A tyrosine on a β-strand, ringed by aspartates and glutamates, is the landmark of this site on galactosyldiacylglycerol synthase from Xanthomonadaceae. The sequence shown may be just one domain of the protein.

Target: MPKLYDKATNRLLGHISQDDVDLLIAQFEEESSRDRDYYVNNDTFLMLTDAGASSTLLDAIKSALDLHGEADIRWEAD

Starting minibinder, 68 residues: NMTLYEKYDAIMKTASPLTQERLRKLMRRYLRTLEKIKANGGGAKTAALKRKAYYVEQMMLDVIRKAQ

Folding the sequences together gives this model.
């Protein structure tokens, strides 16, 4: 099961589905599997909500935003 | 009253490597989204693509504002 992390702290933000990973890839326009890290802020949260992101993914993103309203996140496949 | 592109160019001269990388990826996404809007020709996906472009623009503006 894929995992989402805060890049700066390596804190686990949550376990996300493959559909969640596919949405991230589609929305962030990444062309390489090596581009698994993304900048996020409150506008990213709104963009993903508008794109139909799952509550699991949105909760993980919200957790990343709690401290500073922005973060770099990365995902890892299992 | 500067355009997004003028703000981007100005901040890239002085921004940290982290800010530069964030903005470079965001600008690439923004331009690709605009290209998709043109290619869509007013079709069914145009409204969603325009909303995405709006969000990406807001993300860039927030990064620029915080870097000033």
């Amino acid at each position: 099961m894929p995992k989402l992390y805060d890049k700066a702290t390596n804190r686990l933000l949550g376990h996300i589905s493959q559909d969640d990973v596919d949405l991230l890839i589609a929305q962030f326009e990444e062309e390489s599997s090596r581009d698994r890290d993304y900048y996020v802020n409150n506008d990213t949260f709104l963009m993903l909500t508008d794109a139909g992101a799952s509550s699991t993914l949105l909760d993980a993103i919200k957790s990343a935003l709690d401290l500073h309203g922005e973060a770099d996140i990365r995902w890892e496949a299992d | 009253n500067m355009t997004l592109y003028e703000k981007y160019d100005a901040i890239m001269k002085t921004a940290s490597p982290l800010t530069q990388e964030r903005l470079r990826k965001l600008m690439r996404r923004y331009l690709r989204t605009l290209e998709k809007i043109k290619a869509n020709g007013g079709g069914a996906k145009t409204a969603a693509l325009k909303r995405k472009a709006y969000y990406v623009e807001q993300m860039m503006l927030d990064v620029i504002r915080k870097a000033q």

That tyrosine is the target's Tyr39, and the binder meets the surface around it with its second and third helices. All structures here, and all gains, losses and ties in binding, are computed estimates rather than measurements. Every substitution is in the binder, and each mutant is built on and compared with the baseline, meaning the best design so far.

## Mutant 1: E21R

Glu21, on the binder's helix 2, has no lasting contact with the target. With E21R, predicted binding improves. Arg21 forms a salt bridge with target Asp37, and binder Lys25 gains a hydrogen bond to that residue's backbone. The favorable pairing probably outweighs having the target's positive Lys7 nearby. This becomes the baseline.

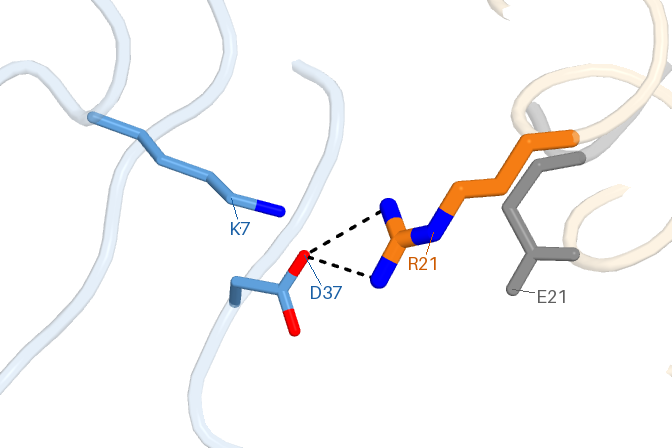
E21R beside target Lys7 and Asp37, with the old side chain gray, the new one orange and target residues blue. These views use one predicted model apiece and draw its polar contacts as dashes; the discussion ignores those that don't recur across predictions.

## Mutant 2: R22N

Next door, binder Arg22 lies against target Tyr39 and forms a salt bridge with target Asp72. The computed effect of R22N on binding is a reduction. Asn22 still reaches both partners, but the salt bridge becomes a hydrogen bond, presumably a poorer match for a carboxylate. Arg22 stays.

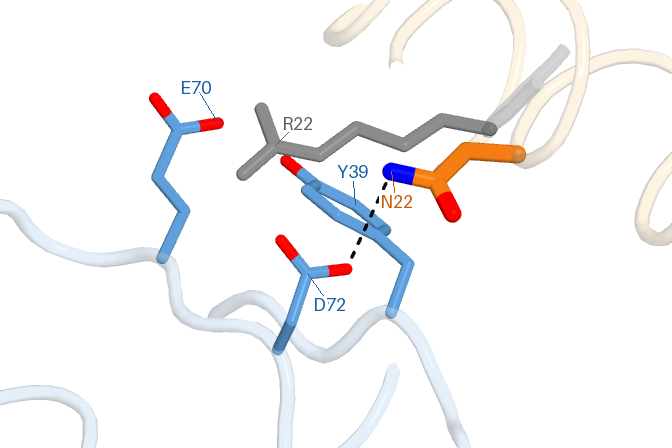
R22N with target Tyr39, Glu70 and Asp72.

## Mutant 3: K36I/K52E

In this baseline, Lys36 on helix 2 has no steady partner, while Lys52 on helix 3 rests on target Gln27 and Met47 and hydrogen-bonds to the Gln27 backbone. K36I/K52E seems to hurt modelled binding badly and is dropped.

Ile36 only grazes target Glu29, and Glu52 loses the hydrogen bond and most of the packing. Binder Arg51 and Met59 also lose packing, although binder Arg29 gains contacts. Trading two positive charges for a negative one likely suits this acidic surface poorly, but neither substitution can be blamed alone.

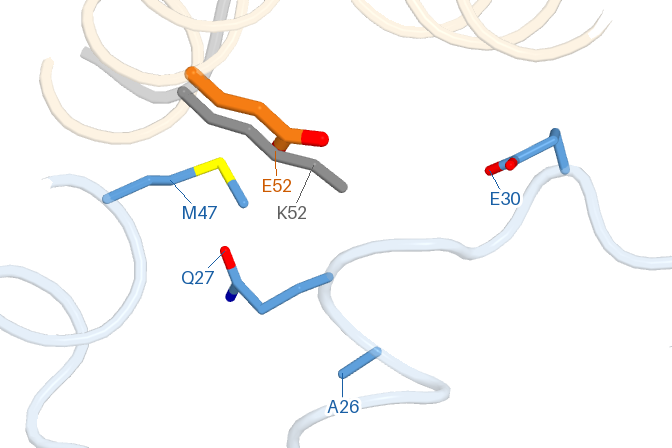
K52E with target Ala26, Gln27, Glu30 and Met47.

## Mutant 4: V63A

Val63 on helix 3 leans on target Tyr39. The V63A mutant shows essentially unchanged predicted binding. Alanine still touches the ring, and binder Leu26 now meets it too, which may make up for the smaller side chain. The baseline keeps valine.

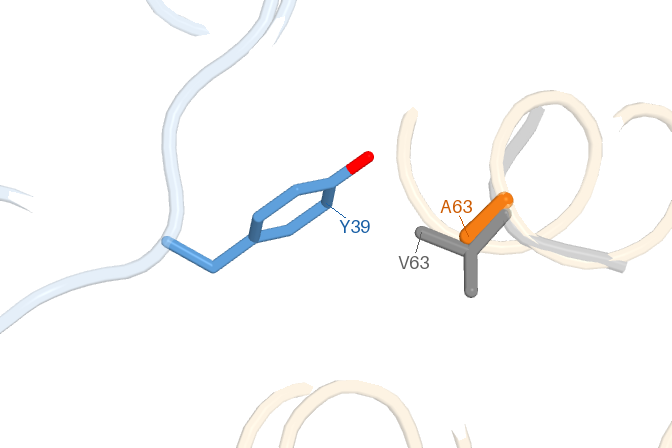
V63A next to target Tyr39.

## Mutant 5: Y55W

Tyr55 on helix 3 covers Leu46, Met47 and Asp50 on a target helix. With Y55W, the hold on the target is expected to be weaker than in the baseline. Trp55 keeps Leu46 and Met47 but trades Asp50 for target Asp43, suggesting that the bulkier ring fits this patch less well. Tyr55 stays.

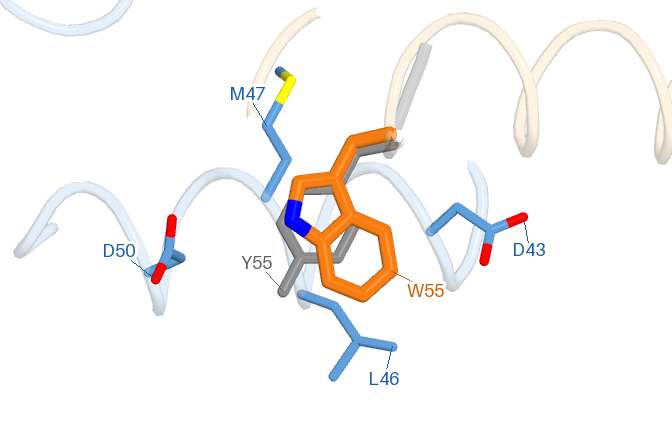
Y55W against target Asp43, Leu46, Met47 and Asp50.

## Mutant 6: R22K

Lysine replaces binder Arg22, the partner of target Tyr39 and Asp72. Next to the baseline, R22K is predicted to bind worse, so it is set aside. Both the packing and the salt bridge survive, leaving the loss unexplained by contacts alone. Arginine's flat guanidinium group may simply fit a ring and a carboxylate better than an amine does.

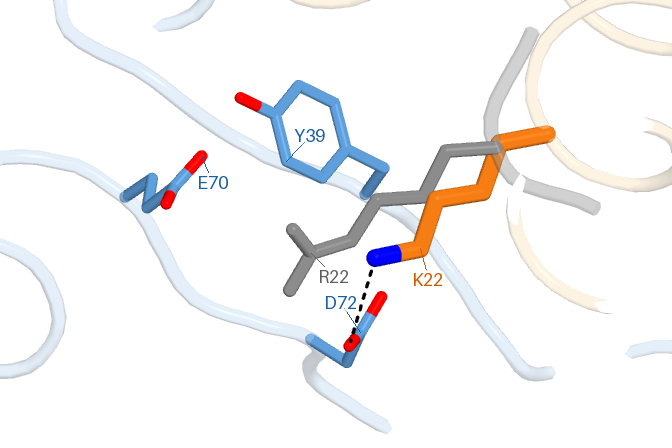
R22K with target Tyr39, Glu70 and Asp72.

## Mutant 7: R22I

Here a branched hydrophobic residue takes over from Arg22 at target Tyr39 and Asp72. Computed binding is weakened. Ile22 still meets the ring but cannot pair with Asp72, and binder Lys25 loses its salt bridge to target Asp37. Covering the tyrosine is apparently not enough, and arginine remains.

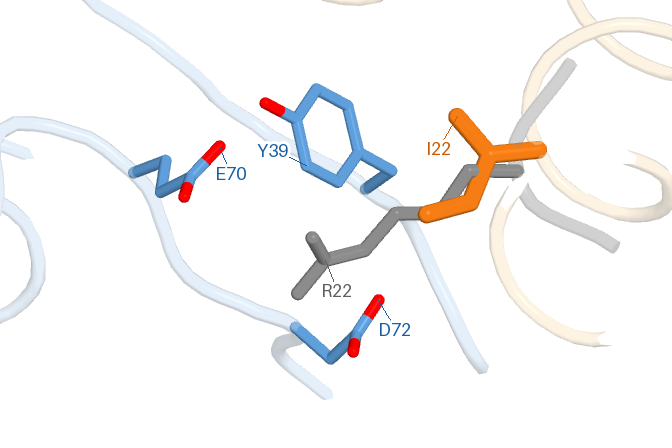
R22I with target Tyr39, Glu70 and Asp72.

## Mutant 8: N40S/D62L

Asn40 on helix 2 makes no stable target contact. Asp62 on helix 3 hydrogen-bonds to target Asn41 but sits near the like-charged target Glu70. The predicted effect of N40S/D62L is an improvement, and both substitutions enter the baseline.

Ser40 also lacks a partner, whereas Leu62 packs against Asn41. Binder Leu26 and Met59 gain contact with target Tyr39 and Met47, respectively. Relief of charge repulsion is a plausible cause, though D62L is never tested alone.

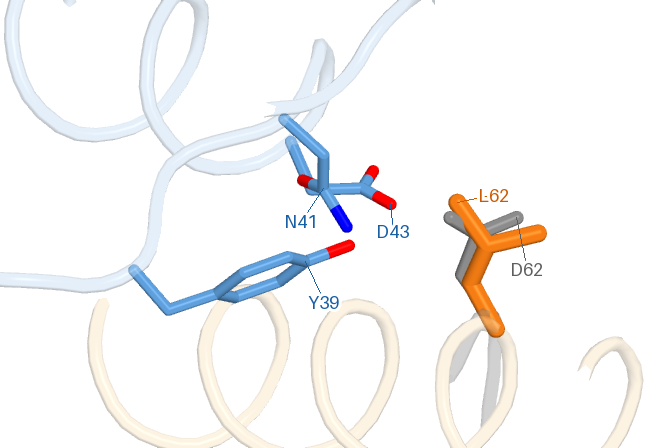
D62L with target Tyr39, Asn41 and Asp43.

## Mutant 9: R22G/M59F

Binder Arg22 now pairs with target Glu70 as well as Asp72 while lying on Tyr39. Met59 on helix 3 touches target Asp43, Thr44 and Met47. R22G/M59F appears to hurt predicted binding severely and is discarded.

The complex cannot be modelled reliably, so there are no new contacts to read. Glycine removes the arginine's interactions and may loosen the helix, while phenylalanine may crowd the interface. Their effects cannot be separated.

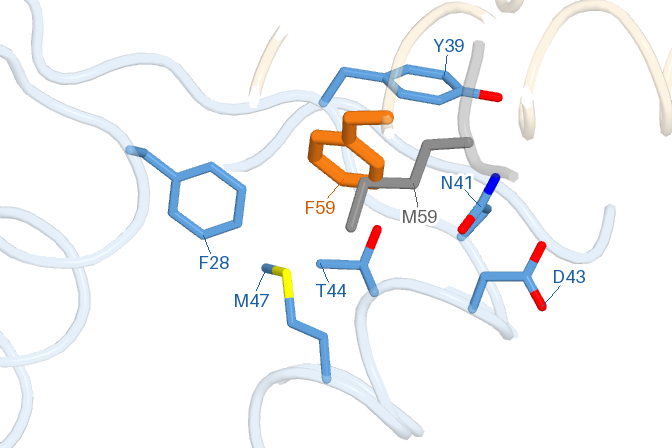
M59F among target Phe28, Tyr39, Asn41, Asp43, Thr44 and Met47.

## Mutant 10: L62I

Binder Leu62 rests on target Asn41. The L62I mutant shows about the same computed binding. Ile62 only brushes target Tyr39, Asn41 and Asp43, so snug packing here looks dispensable. Elsewhere, binder Arg21 gains a salt bridge to target Asp35, and binder Leu26 eases off Tyr39. Leucine is retained.

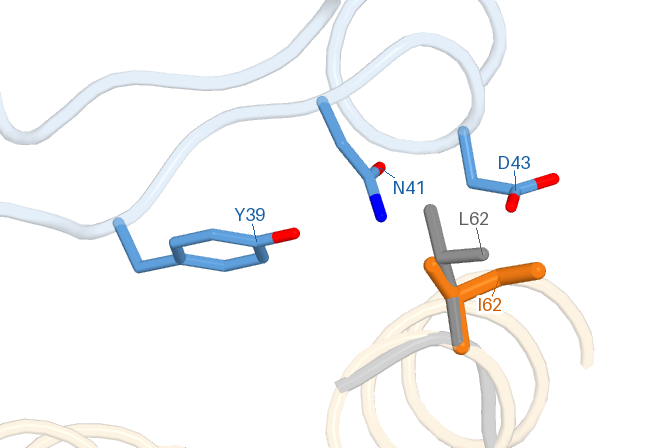
L62I with target Tyr39, Asn41 and Asp43.

## Mutant 11: R29N

Arg29 on helix 2 lies across target Phe28 and Glu29 and hydrogen-bonds to the Phe28 backbone. With R29N, the modelled interaction is stronger, making this the new baseline.

Asn29 keeps both packing partners and bonds to the backbone of target Gln27 instead. A short polar side chain may satisfy this stretch of backbone while giving up less flexibility. The gain comes even though binder Leu26 and Met59 each lose some packing.

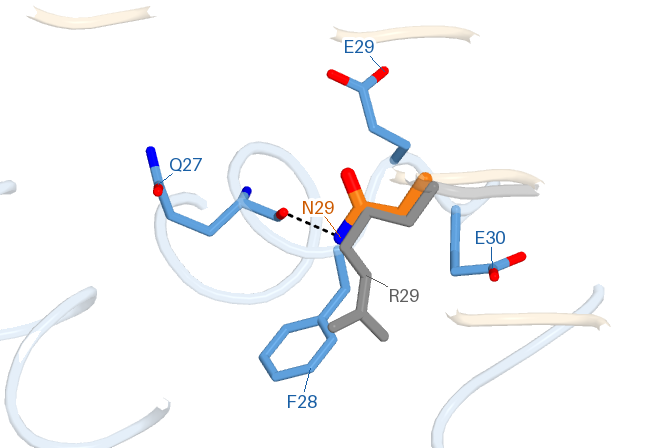
R29N with target Gln27, Phe28, Glu29 and Glu30.

## Mutant 12: R51S

Arg51 on helix 3 lies against target Asp50 in a salt bridge. Next to the baseline, R51S is predicted to bind about equally well. Serine hardly reaches Asp50, and binder Arg32 loses its bridge to target Glu29. Binder Tyr55 may compensate by hydrogen-bonding to Asp50 and touching target Asp43. Arg51 stays.

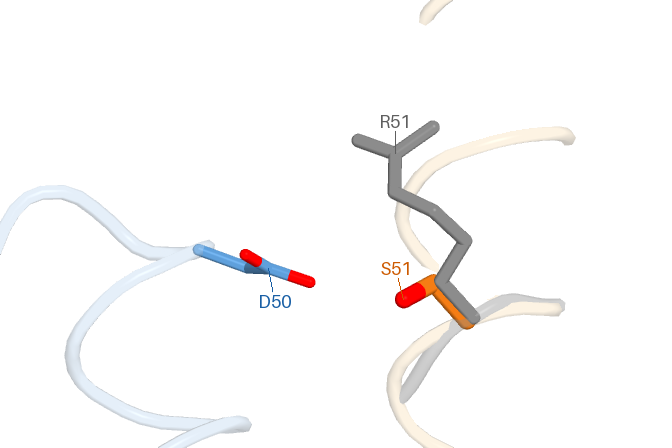
R51S beside target Asp50.

## Mutant 13: L62N

Asparagine replaces binder Leu62, which contacts target Asn41. Predicted binding is essentially unchanged. Asn62 swaps that packing for a hydrogen bond to target Tyr39. With leucine, isoleucine and asparagine all comparable, being uncharged probably matters more here than being hydrophobic. The baseline keeps leucine.

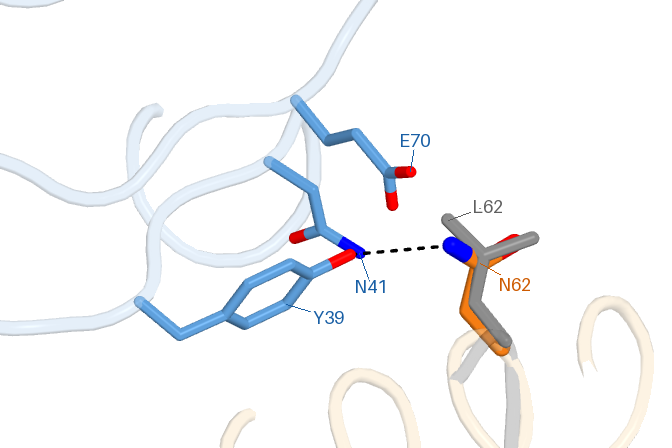
L62N with target Tyr39, Asn41 and Glu70.

## Mutant 14: L26M

Leu26 on helix 2 just skims target Tyr39. The computed effect of L26M is neutral. Methionine packs more fully on the ring, but the cost of ordering a flexible side chain may cancel any benefit. It is not carried forward.

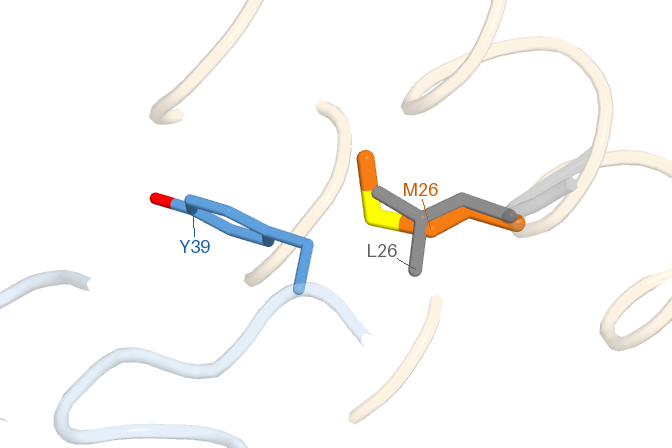
L26M next to target Tyr39.

## Mutant 15: R32G

Arg32 on helix 2 packs and pairs with target Glu29. R32G seems not to matter for predicted binding. Glycine has only a glancing contact with target Glu30, and binder Asn29 loses its packing on Glu29. The lost salt bridge may be worth little because water competes for both charges. The baseline is unchanged.

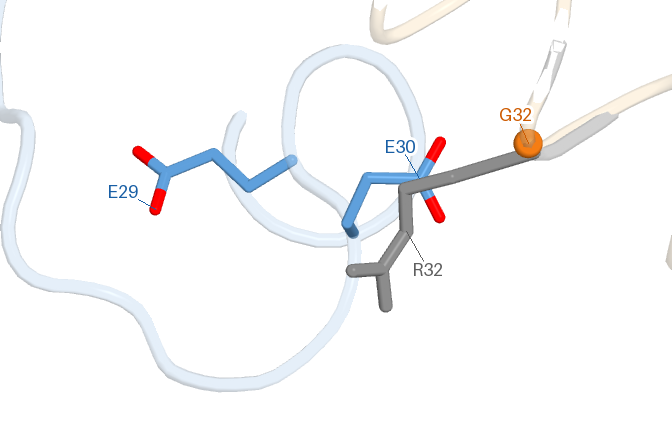
R32G with target Glu29 and Glu30.

## Mutant 16: Y55F

This substitution removes the hydroxyl from binder Tyr55, which sits on target Leu46, Met47 and Asp50. The Y55F mutant shows much the same modelled binding. Phenylalanine keeps the same partners, suggesting that the ring does the work. Tyrosine remains.

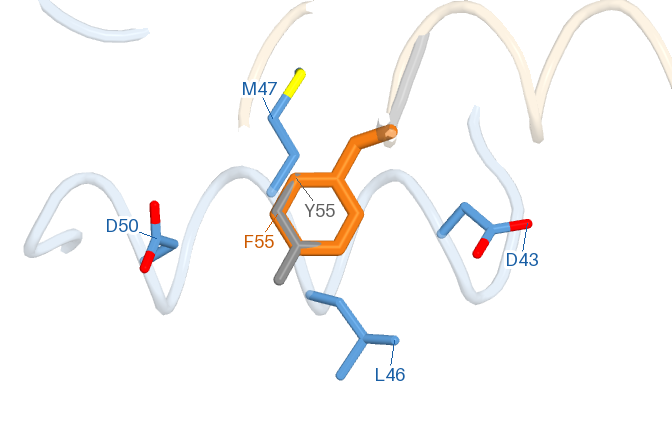
Y55F against target Asp43, Leu46, Met47 and Asp50.

## Mutant 17: Y55V

Valine now replaces the Tyr55 ring over target Leu46, Met47 and Asp50. With Y55V, binding is predicted to be far weaker, and the mutant is rejected.

Val55 touches target Asp43 and Met47 but misses Leu46 and Asp50. Binder Arg51, Gln58 and Met59 also lose packing along that helix, though Met59 picks up target Asn41. Valine is probably too short to span the patch, and its branching is less favorable in a helix.

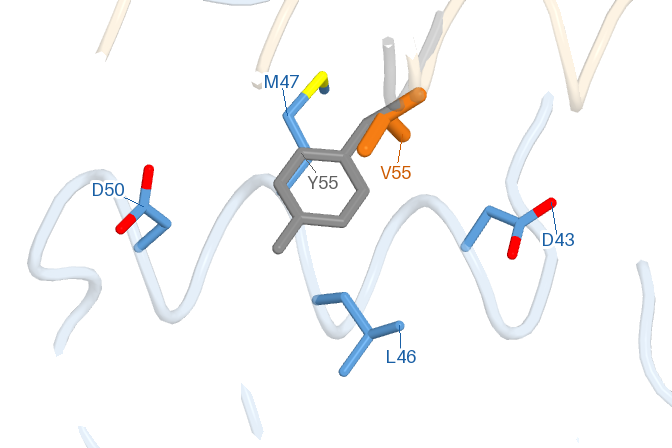
Y55V against target Asp43, Leu46, Met47 and Asp50.

## Mutant 18: R21E

Binder Arg21, near target Lys7, now bridges to target Asp35 and Asp37. R21E restores the starting residue. Next to the baseline, it is expected to bind about equally well, so Arg21 stays.

Glu21 holds no steady contact, and the contacts do not explain why losing these bridges costs so little. Arginine's earlier benefit may depend on the rest of the sequence.

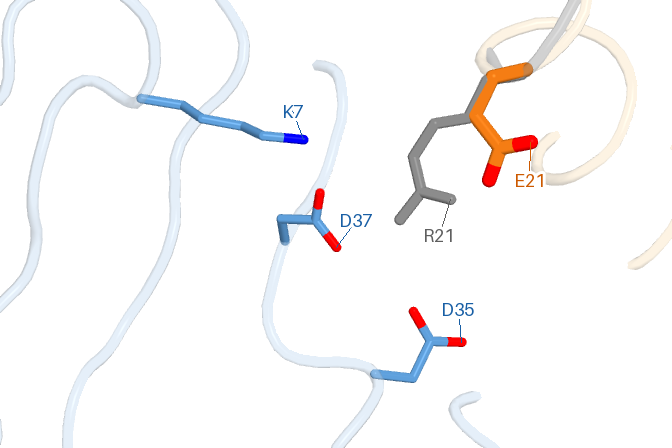
R21E with target Lys7, Asp35 and Asp37.

## What the predictions favor

The best design overall carries E21R/R29N/N40S/D62L. It has a confidently modelled interface and is predicted to bind far better than the start.

Its sequence: NMTLYEKYDAIMKTASPLTQRRLRKLMRNYLRTLEKIKASGGGAKTAALKRKAYYVEQMMLLVIRKAQ

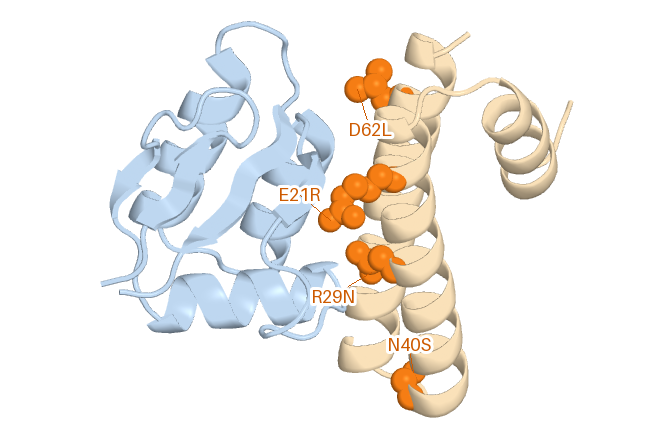
The whole final complex, with the target pale blue, the binder pale orange and side chains that differ from the start as orange spheres.

The predictions point to two anchors on the binder. One is arginine at 22, lying on target Tyr39 and pairing with target Asp72, where even lysine falls short. The other is tyrosine or phenylalanine at 55, spanning target Leu46, Met47 and Asp50.

Around these, they favor asparagine at binder position 29 for the target's backbone, and probably an uncharged residue at 62. Binder Lys36 and Lys52 look worth keeping, though they are only tested together, and arginine at 21 helps in one background but is dispensable in another. Binder positions 26, 32, 51 and 63 each tolerate the substitution tried, so not every salt bridge counts.

What the predictions discourage is replacing Arg22, putting tryptophan or especially valine at 55, and swapping the two lysines for a hydrophobic and an acidic residue against this already acidic surface.